# Nanobody variants against ribosomal protein eL18

The target was large ribosomal subunit protein eL18 from unclassified Candidatus Altiarchaeales: MPRTHEYEDPTRLRLIEELKEAARKNNAKIWRAIAKELSRSRKNRCSVNIWKINRYTSKGDVVVVPGKLLGDGTLDHKVEIAAFRFTESAKKKIEAAGGCVRTIPELVKKNPKGSNVIIMG

The starting nanobody, numbered sequentially along its chain, was: EVQLVESGGGVVQPGGSLRLSCAASGFLFDLYHMSWVRQAPGKGPEWVSAIIAANGRTYYADSVKGRFTISRDNSKNTLYLQMNSLRPEDTALYYCAKDKIAGEDAEEAISSQGTLVTVSS

Modelled complex:
Amino acid sequence: MPRTHEYEDPTRLRLIEELKEAARKNNAKIWRAIAKELSRSRKNRCSVNIWKINRYTSKGDVVVVPGKLLGDGTLDHKVEIAAFRFTESAKKKIEAAGGCVRTIPELVKKNPKGSNVIIMG
Amino acid sequence: EVQLVESGGGVVQPGGSLRLSCAASGFLFDLYHMSWVRQAPGKGPEWVSAIIAANGRTYYADSVKGRFTISRDNSKNTLYLQMNSLRPEDTALYYCAKDKIAGEDAEEAISSQGTLVTVSS
Repeated sequence: MPRTHEYEDPTRLRLIEELKEAARKNNAKIWRAIAKELSRSRKNRCSVNIWKINRYTSKGDVVVVPGKLLGDGTLDHKVEIAAFRFTESAKKKIEAAGGCVRTIPELVKKNPKGSNVIIMG
Repeated sequence: EVQLVESGGGVVQPGGSLRLSCAASGFLFDLYHMSWVRQAPGKGPEWVSAIIAANGRTYYADSVKGRFTISRDNSKNTLYLQMNSLRPEDTALYYCAKDKIAGEDAEEAISSQGTLVTVSS
């Protein structure tokens, strides 16, 4: 079966560099850690399902997924989530629980030091 | 690269206590969730406990809740499991795991030799 990684996403590359700069500028090692996770080879990149968010966060938590957020499971409380990519079902479940979705750059702009942000990988 | 070395296992009578340690290297320890997994003889691996990086929340399997306490010391890159009121059914190889938590495949979390705990009279 042929590999489906037909391109290197320029958006991913730009995000990685932006996070490295944000980490240095804000003395915030969390953004460097996220950049490292995004830089992993395709086979080792993270995917996280909604059930993991639900089990390991509480109402009002702020979460970053350095990869793809998938829609399997249920979410029973509001969370603010940034991810590199969301499935449509994941977005709907987050919004239905009263939470919100963000891009990772939007989260960096809102919280440059990354205080109290949970990495879910 | 990532290395996890467990220690502190041994032979103890029922009702006894042990404290397990996991020395971690090769990653920014304080940014990652950590967990304990155990595997009893002839059984599949099972999740024991987890601690969330940013907020420090802890989670326990029902079988150990109230008896075991997970903790971490980020200045020493070390994860701990305090095990009190030990029972024969707690006999197992104990492993620490980076970034993996309950609901994921516990077998995939095992990446080290573990430390053996034997509870017998």

Every structure and every verdict on binding here was computed from a modelled interface, not measured.

## L31E and D99W

The first step made two swaps. The binder's Leu31 rested against target Lys29, while its Asp99 sat near the like-charged target Glu37 and made a backbone hydrogen bond to target Lys52. The pair scored far below the starting design, which remained the reference, the best design so far. The variant could not be placed reliably, and neither swap could be blamed alone.

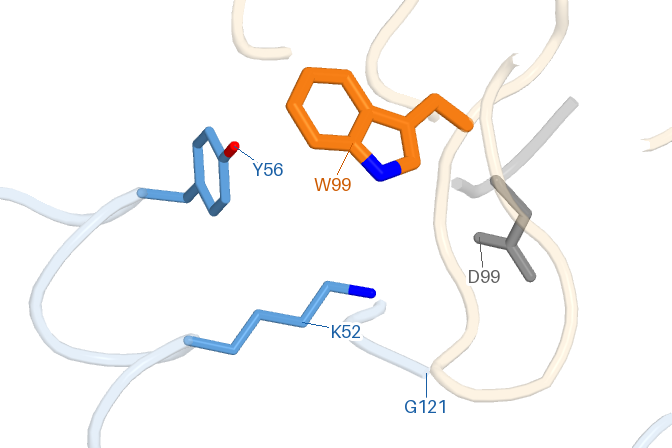
D99W near target Lys52, Tyr56 and Gly121, with the old side chain gray, the new one orange and target residues blue. These views use one predicted model apiece and draw its polar contacts as dashes; the text counts only contacts that most of the models share.

## Y59R

The binder's Tyr59 lay against target Tyr56. Swapping it for arginine was predicted to weaken binding greatly. No dependable pose emerged, but a flexible, charged chain was plausibly a poor substitute for a ring meeting another ring.

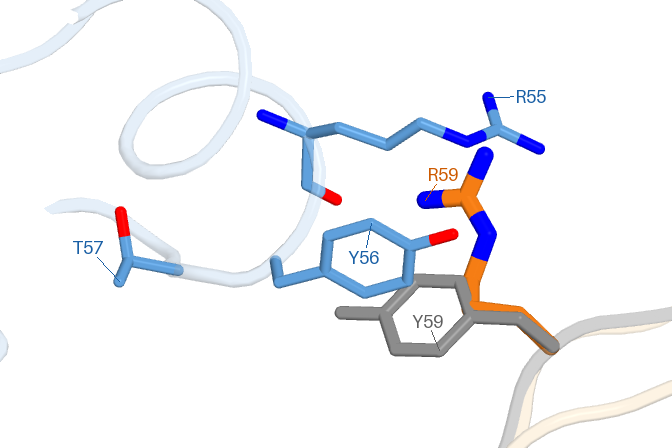
Y59R, laid onto the earlier design's pose, near target Arg55, Tyr56 and Thr57.

## L28D

Next, aspartate replaced the binder's Leu28, which only grazed target Ala33. Predicted affinity rose, and this became the reference. Asp28 just reached target Lys29, and binder Leu31 gained contact with target Ile30, although the hydrogen bonds to target Glu37 and Lys52 disappeared. A negative charge near lysine may have suited this edge better than a barely used hydrophobic group.

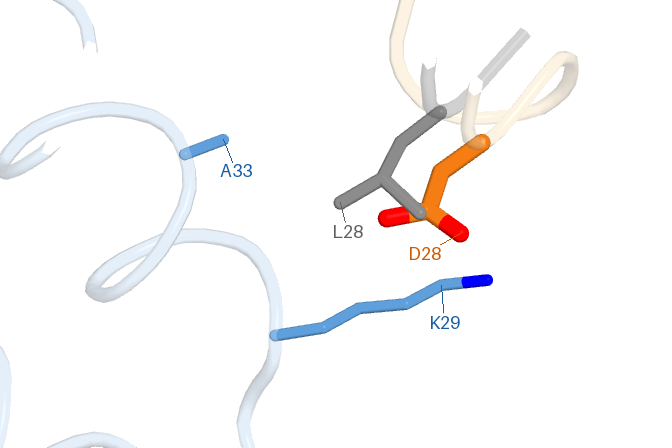
L28D beside target Lys29 and Ala33.

## I101D and G103W

This step changed the binder's Ile101, which leaned on target Lys52 and Tyr56, and its Gly103, which brushed target Trp51. Together the swaps were predicted to be harmful. Asp101 hardly reached the target, Trp103 settled against Tyr56, and binder Ala102 lost its backbone hydrogen bond to that tyrosine. New contacts with target Ala33 and Glu37 did not compensate. Losing isoleucine's packing may have mattered, though the swaps were not separated.

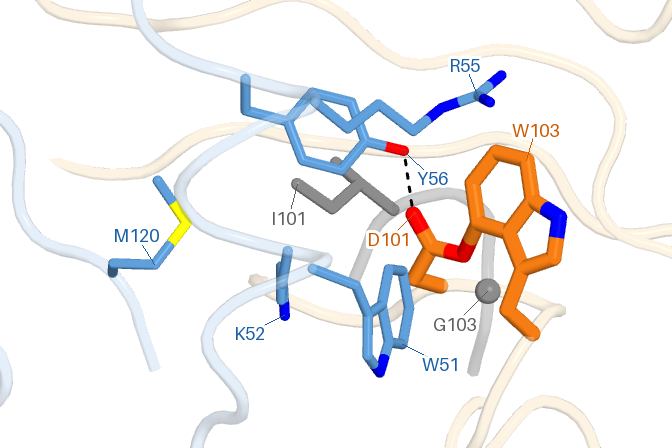
I101D and G103W among target Trp51, Lys52, Arg55, Tyr56 and Met120.

## H33N

The binder's His33 formed a hydrogen bond with the backbone of target Ile119. With asparagine there, the design scored far above the reference and replaced it. Asn33 kept that bond while the surroundings shifted. Binder Tyr32 regained its bond to target Glu37, binder Trp47 met target Tyr56, and the backbone bond to Tyr56 passed from binder Ala102 to Ile101. The binder's Glu104 lost its salt bridge to target Lys52. Perhaps the smaller polar side chain let the surfaces settle together better.

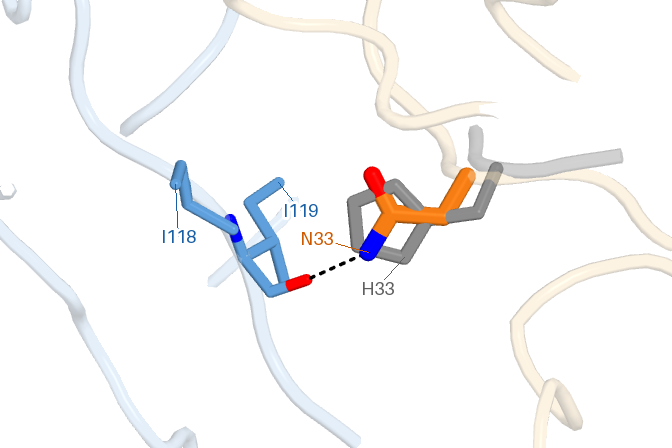
H33N beside target Ile118 and Ile119.

## A102G

Glycine then took the place of binder Ala102, which touched target Trp51 and Lys52. The swap was predicted to be harmless but brought no gain, so alanine stayed. Gly102 only skimmed target Lys52 and Tyr56, suggesting that the methyl group contributed little.

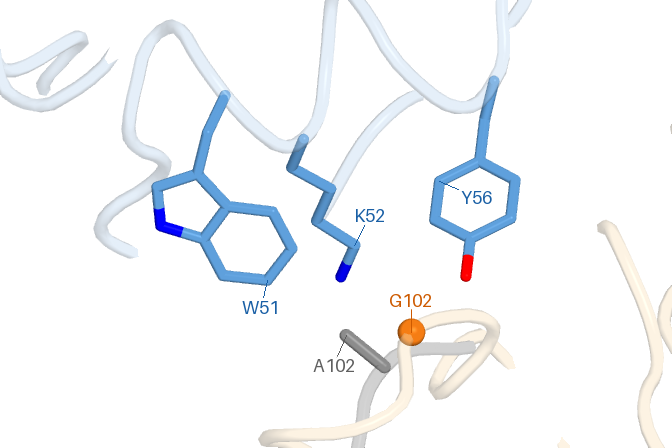
A102G with target Trp51, Lys52 and Tyr56.

## Y32W

The binder's Tyr32 sat against target Ala33 and hydrogen-bonded to target Glu37. Tryptophan here was predicted to strengthen binding and was carried forward. Its rings lay against target Glu37 and Ile119. Binder Asp99 also gained contact with target Gly121, while binder Trp47 left target Tyr56. The larger side chain's reach probably outweighed the lost hydrogen bond.

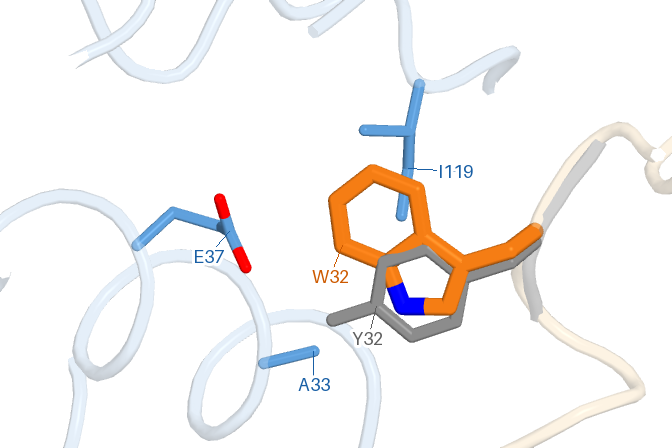
Y32W near target Ala33, Glu37 and Ile119.

## W32R

That tryptophan, resting on target Glu37 and Ile119, was next exchanged for arginine. The variant scored about level with the reference, which kept Trp32. Arg32 lay along Glu37 and formed a salt bridge with it, but the contacts of this position with Ile119 and of binder Asp99 with target Gly121 were gone. Charge pairing apparently made up for lost packing.

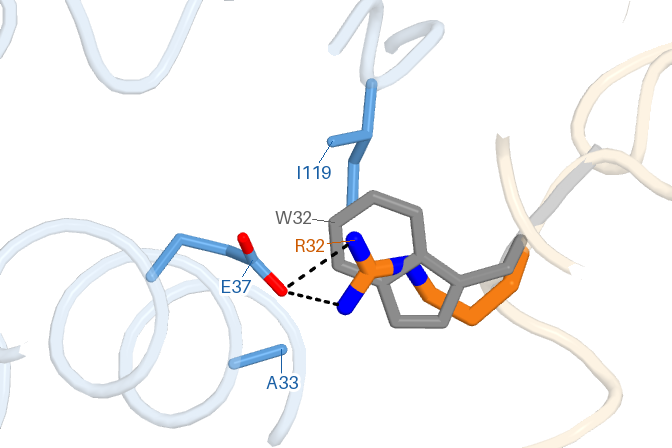
W32R near target Ala33, Glu37 and Ile119.

## N55Y

The binder's Asn55 made only glancing contact with target Asp61 and Ile118. With tyrosine in its place, predicted affinity was essentially unchanged, and the reference stood. The ring reached target Asn116, a contact that seemed to add little.

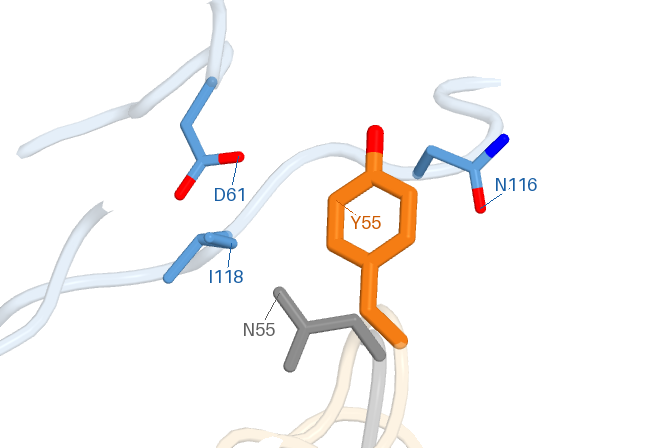
N55Y with target Asp61, Asn116 and Ile118.

## I52Y and Y59I

Here the binder's Ile52, against target Ile118, became tyrosine, and its Tyr59, against target Tyr56, became isoleucine. Predicted affinity fell sharply. Yet Tyr52 touched both target residues and hydrogen-bonded to the backbone of Tyr56, and Ile59 still met Tyr56. The contacts did not explain the drop or show which swap caused it.

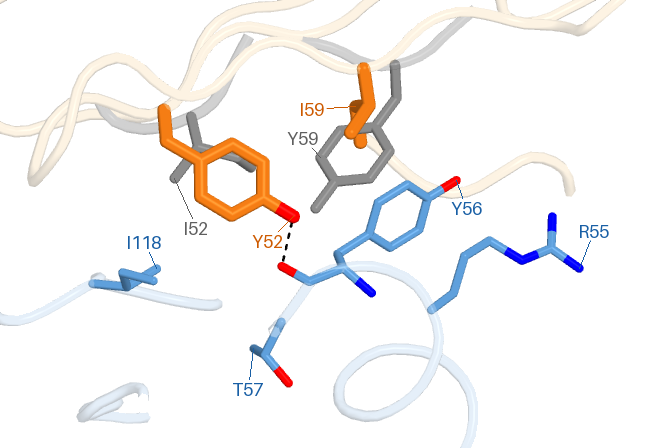
I52Y and Y59I near target Arg55, Tyr56, Thr57 and Ile118.

## D30Q and G103P

Before these swaps, the binder's Asp30 formed a salt bridge with target Lys29, and its Gly103 had no consistent partner. The combination was predicted to be helpful, and both entered the reference. Gln30 scarcely reached Lys29, while Pro103 rested on target Arg55. Proline may have stiffened the loop as well as adding contact, but neither swap was tested alone.

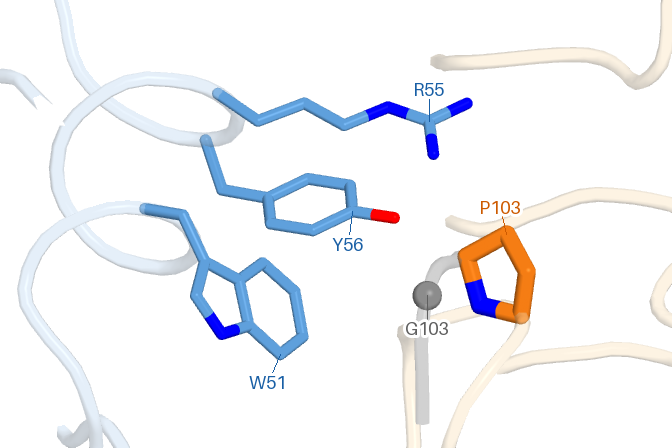
G103P beside target Trp51, Arg55 and Tyr56.

## I52V

Valine trimmed one carbon from the binder's Ile52, which lay on target Ile118. This design scored below the reference. Val52 still met Ile118, but binder Pro103 lost target Arg55, and binder Asp99 was no longer close to target Glu37. Isoleucine's exact shape may have helped set how the binder sat.

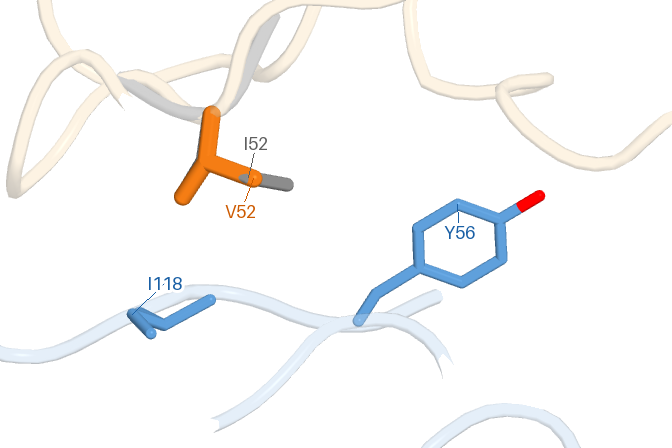
I52V near target Tyr56 and Ile118.

## G26A

The binder's Gly26, at the fringe of contact with target Lys36, became alanine. The swap was predicted to be neutral and was not kept. Ala26 was just as marginal, presumably too peripheral for a methyl group to matter.

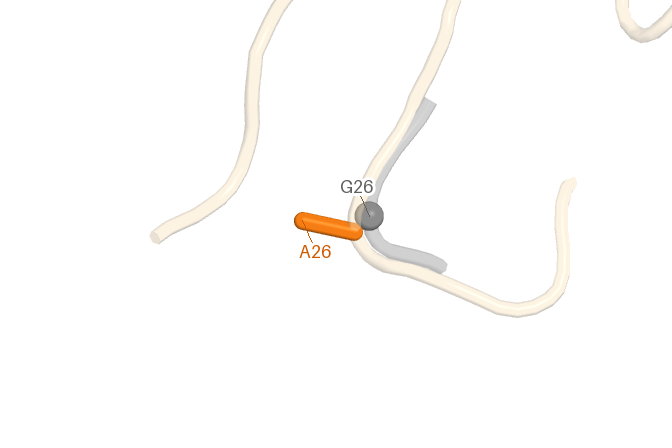
G26A, with no target residue close enough to be drawn.

## A54R and E104D

This step altered the binder's Ala54, which touched target Asn116 and Ile118, and its Glu104, which touched target Trp51. The pair was predicted to weaken binding. Arg54 kept alanine's partners and added hydrogen bonds to the backbones of target Gly114 and Val117, while Asp104 stayed on Trp51. Those contacts left the loss unexplained; burying arginine or shortening the acid could each have carried a cost.

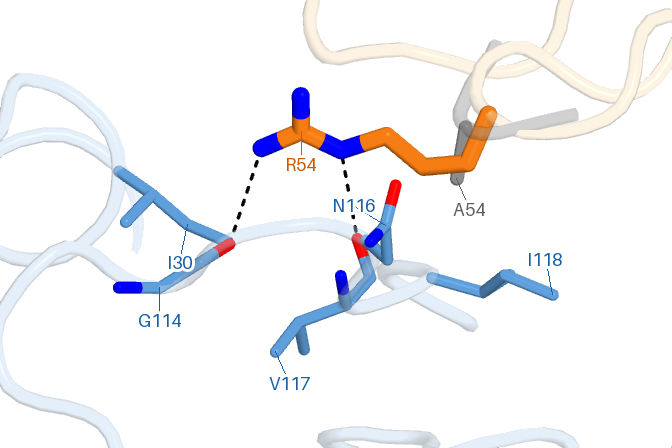
A54R among target Ile30, Gly114, Asn116, Val117 and Ile118.

## N33R

Arginine was tried in place of binder Asn33, the partner of target Ile119's backbone. The result scored far below the reference, and modelling found no trustworthy arrangement of the complex. Since histidine had also trailed asparagine, this site probably had little room for bulk.

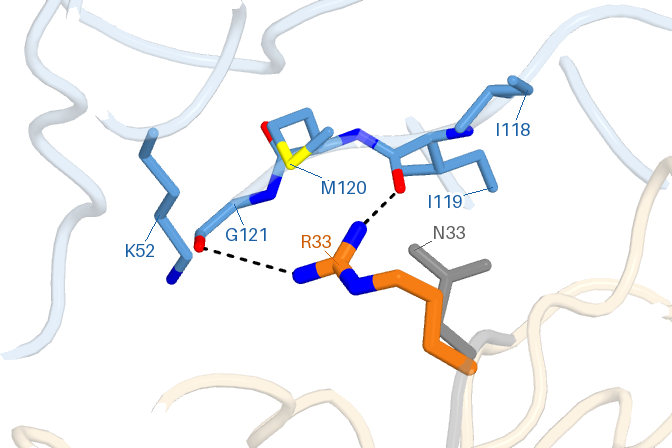
N33R near target Lys52, Ile118, Ile119, Met120 and Gly121.

## E104L

The binder's Glu104, lying against target Trp51, was now changed alone, to leucine. This was predicted to be very harmful. Leu104 still touched Trp51, but among other shifts, neighboring binder Asp105 lost its salt bridge to target Lys52. The loop may have needed glutamate's charge near that lysine, and possibly its length too.

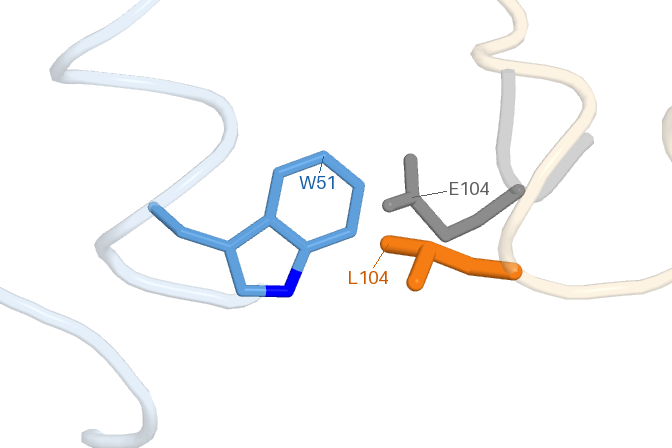
E104L beside target Trp51.

## Y59A

Alanine removed the ring that binder Tyr59 held against target Tyr56. Predicted affinity fell. Ala59 still reached Tyr56, and the binder's Ala50, Ile52 and Asn55 gained contacts with it while Ala102 lost one. This rearrangement apparently could not replace the aromatic ring, consistent with the earlier arginine and isoleucine variants.

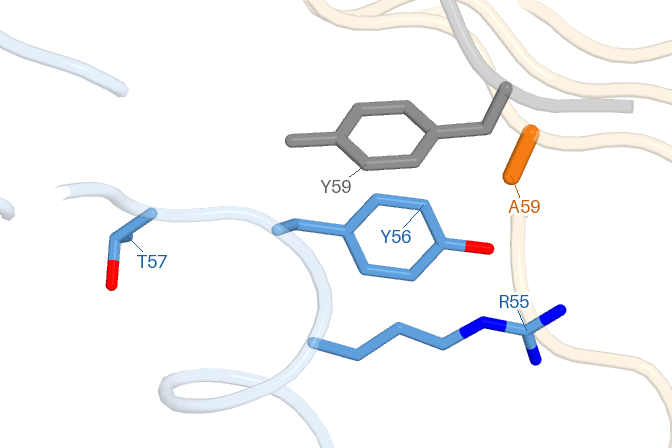
Y59A near target Arg55, Tyr56 and Thr57.

## I101R

The binder's Ile101 pressed against target Tyr56 and made a backbone hydrogen bond to it. Arginine here was predicted to weaken binding severely. It preserved both interactions and reached target Met120, but brought a positive charge near target Lys52, and binder Pro103 parted from target Arg55. Repulsion was a likely contributor, and the earlier aspartate variant also fitted a preference for an uncharged residue.

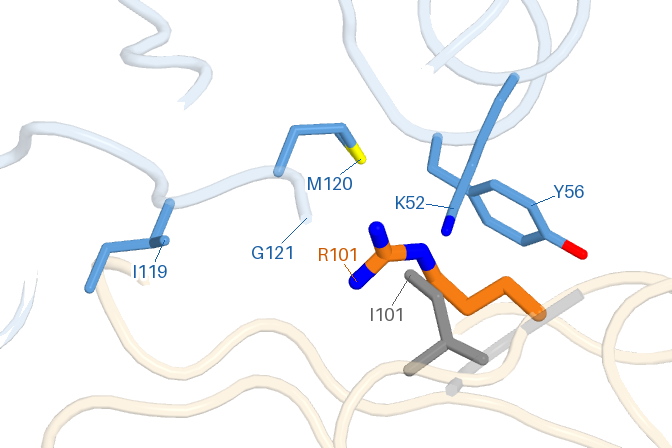
I101R among target Lys52, Tyr56, Ile119, Met120 and Gly121.

## What the predictions favored

The best design carried L28D, D30Q, Y32W, H33N and G103P, and scored far above the start: EVQLVESGGGVVQPGGSLRLSCAASGFDFQLWNMSWVRQAPGKGPEWVSAIIAANGRTYYADSVKGRFTISRDNSKNTLYLQMNSLRPEDTALYYCAKDKIAPEDAEEAISSQGTLVTVSS

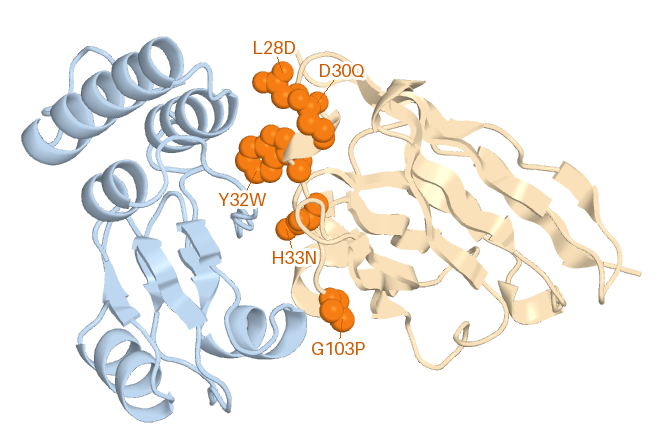
The final complex, with the target pale blue, the binder pale orange and side chains that differ from the start as orange spheres.

In this confidently modelled interface, the predictions favored surrounding target Tyr56 with an aromatic residue at binder position 59 and a hydrophobic one at 101. Along target Ile118 and Ile119, they preferred isoleucine at binder position 52 and a compact hydrogen-bonding asparagine at 33. Binder position 32 suited a large side chain reaching target Glu37, either tryptophan or arginine.

Around that core, they favored binder Asp28 near target Lys29, binder Glu104 on target Trp51, and the binder's Gln30 and Pro103 as a pair. Salt bridges joined binder Arg57, Lys98 and Asp105 to target Asp61, Glu37 and Lys52, respectively, though those binder positions were never varied. The swaps at binder positions 26, 55 and 102 made little difference.

The predictions argued against arginine at binder positions 33, 59 and 101, trimming 52 or 59, and leucine at 104. Extra contacts alone were no guarantee of higher predicted affinity.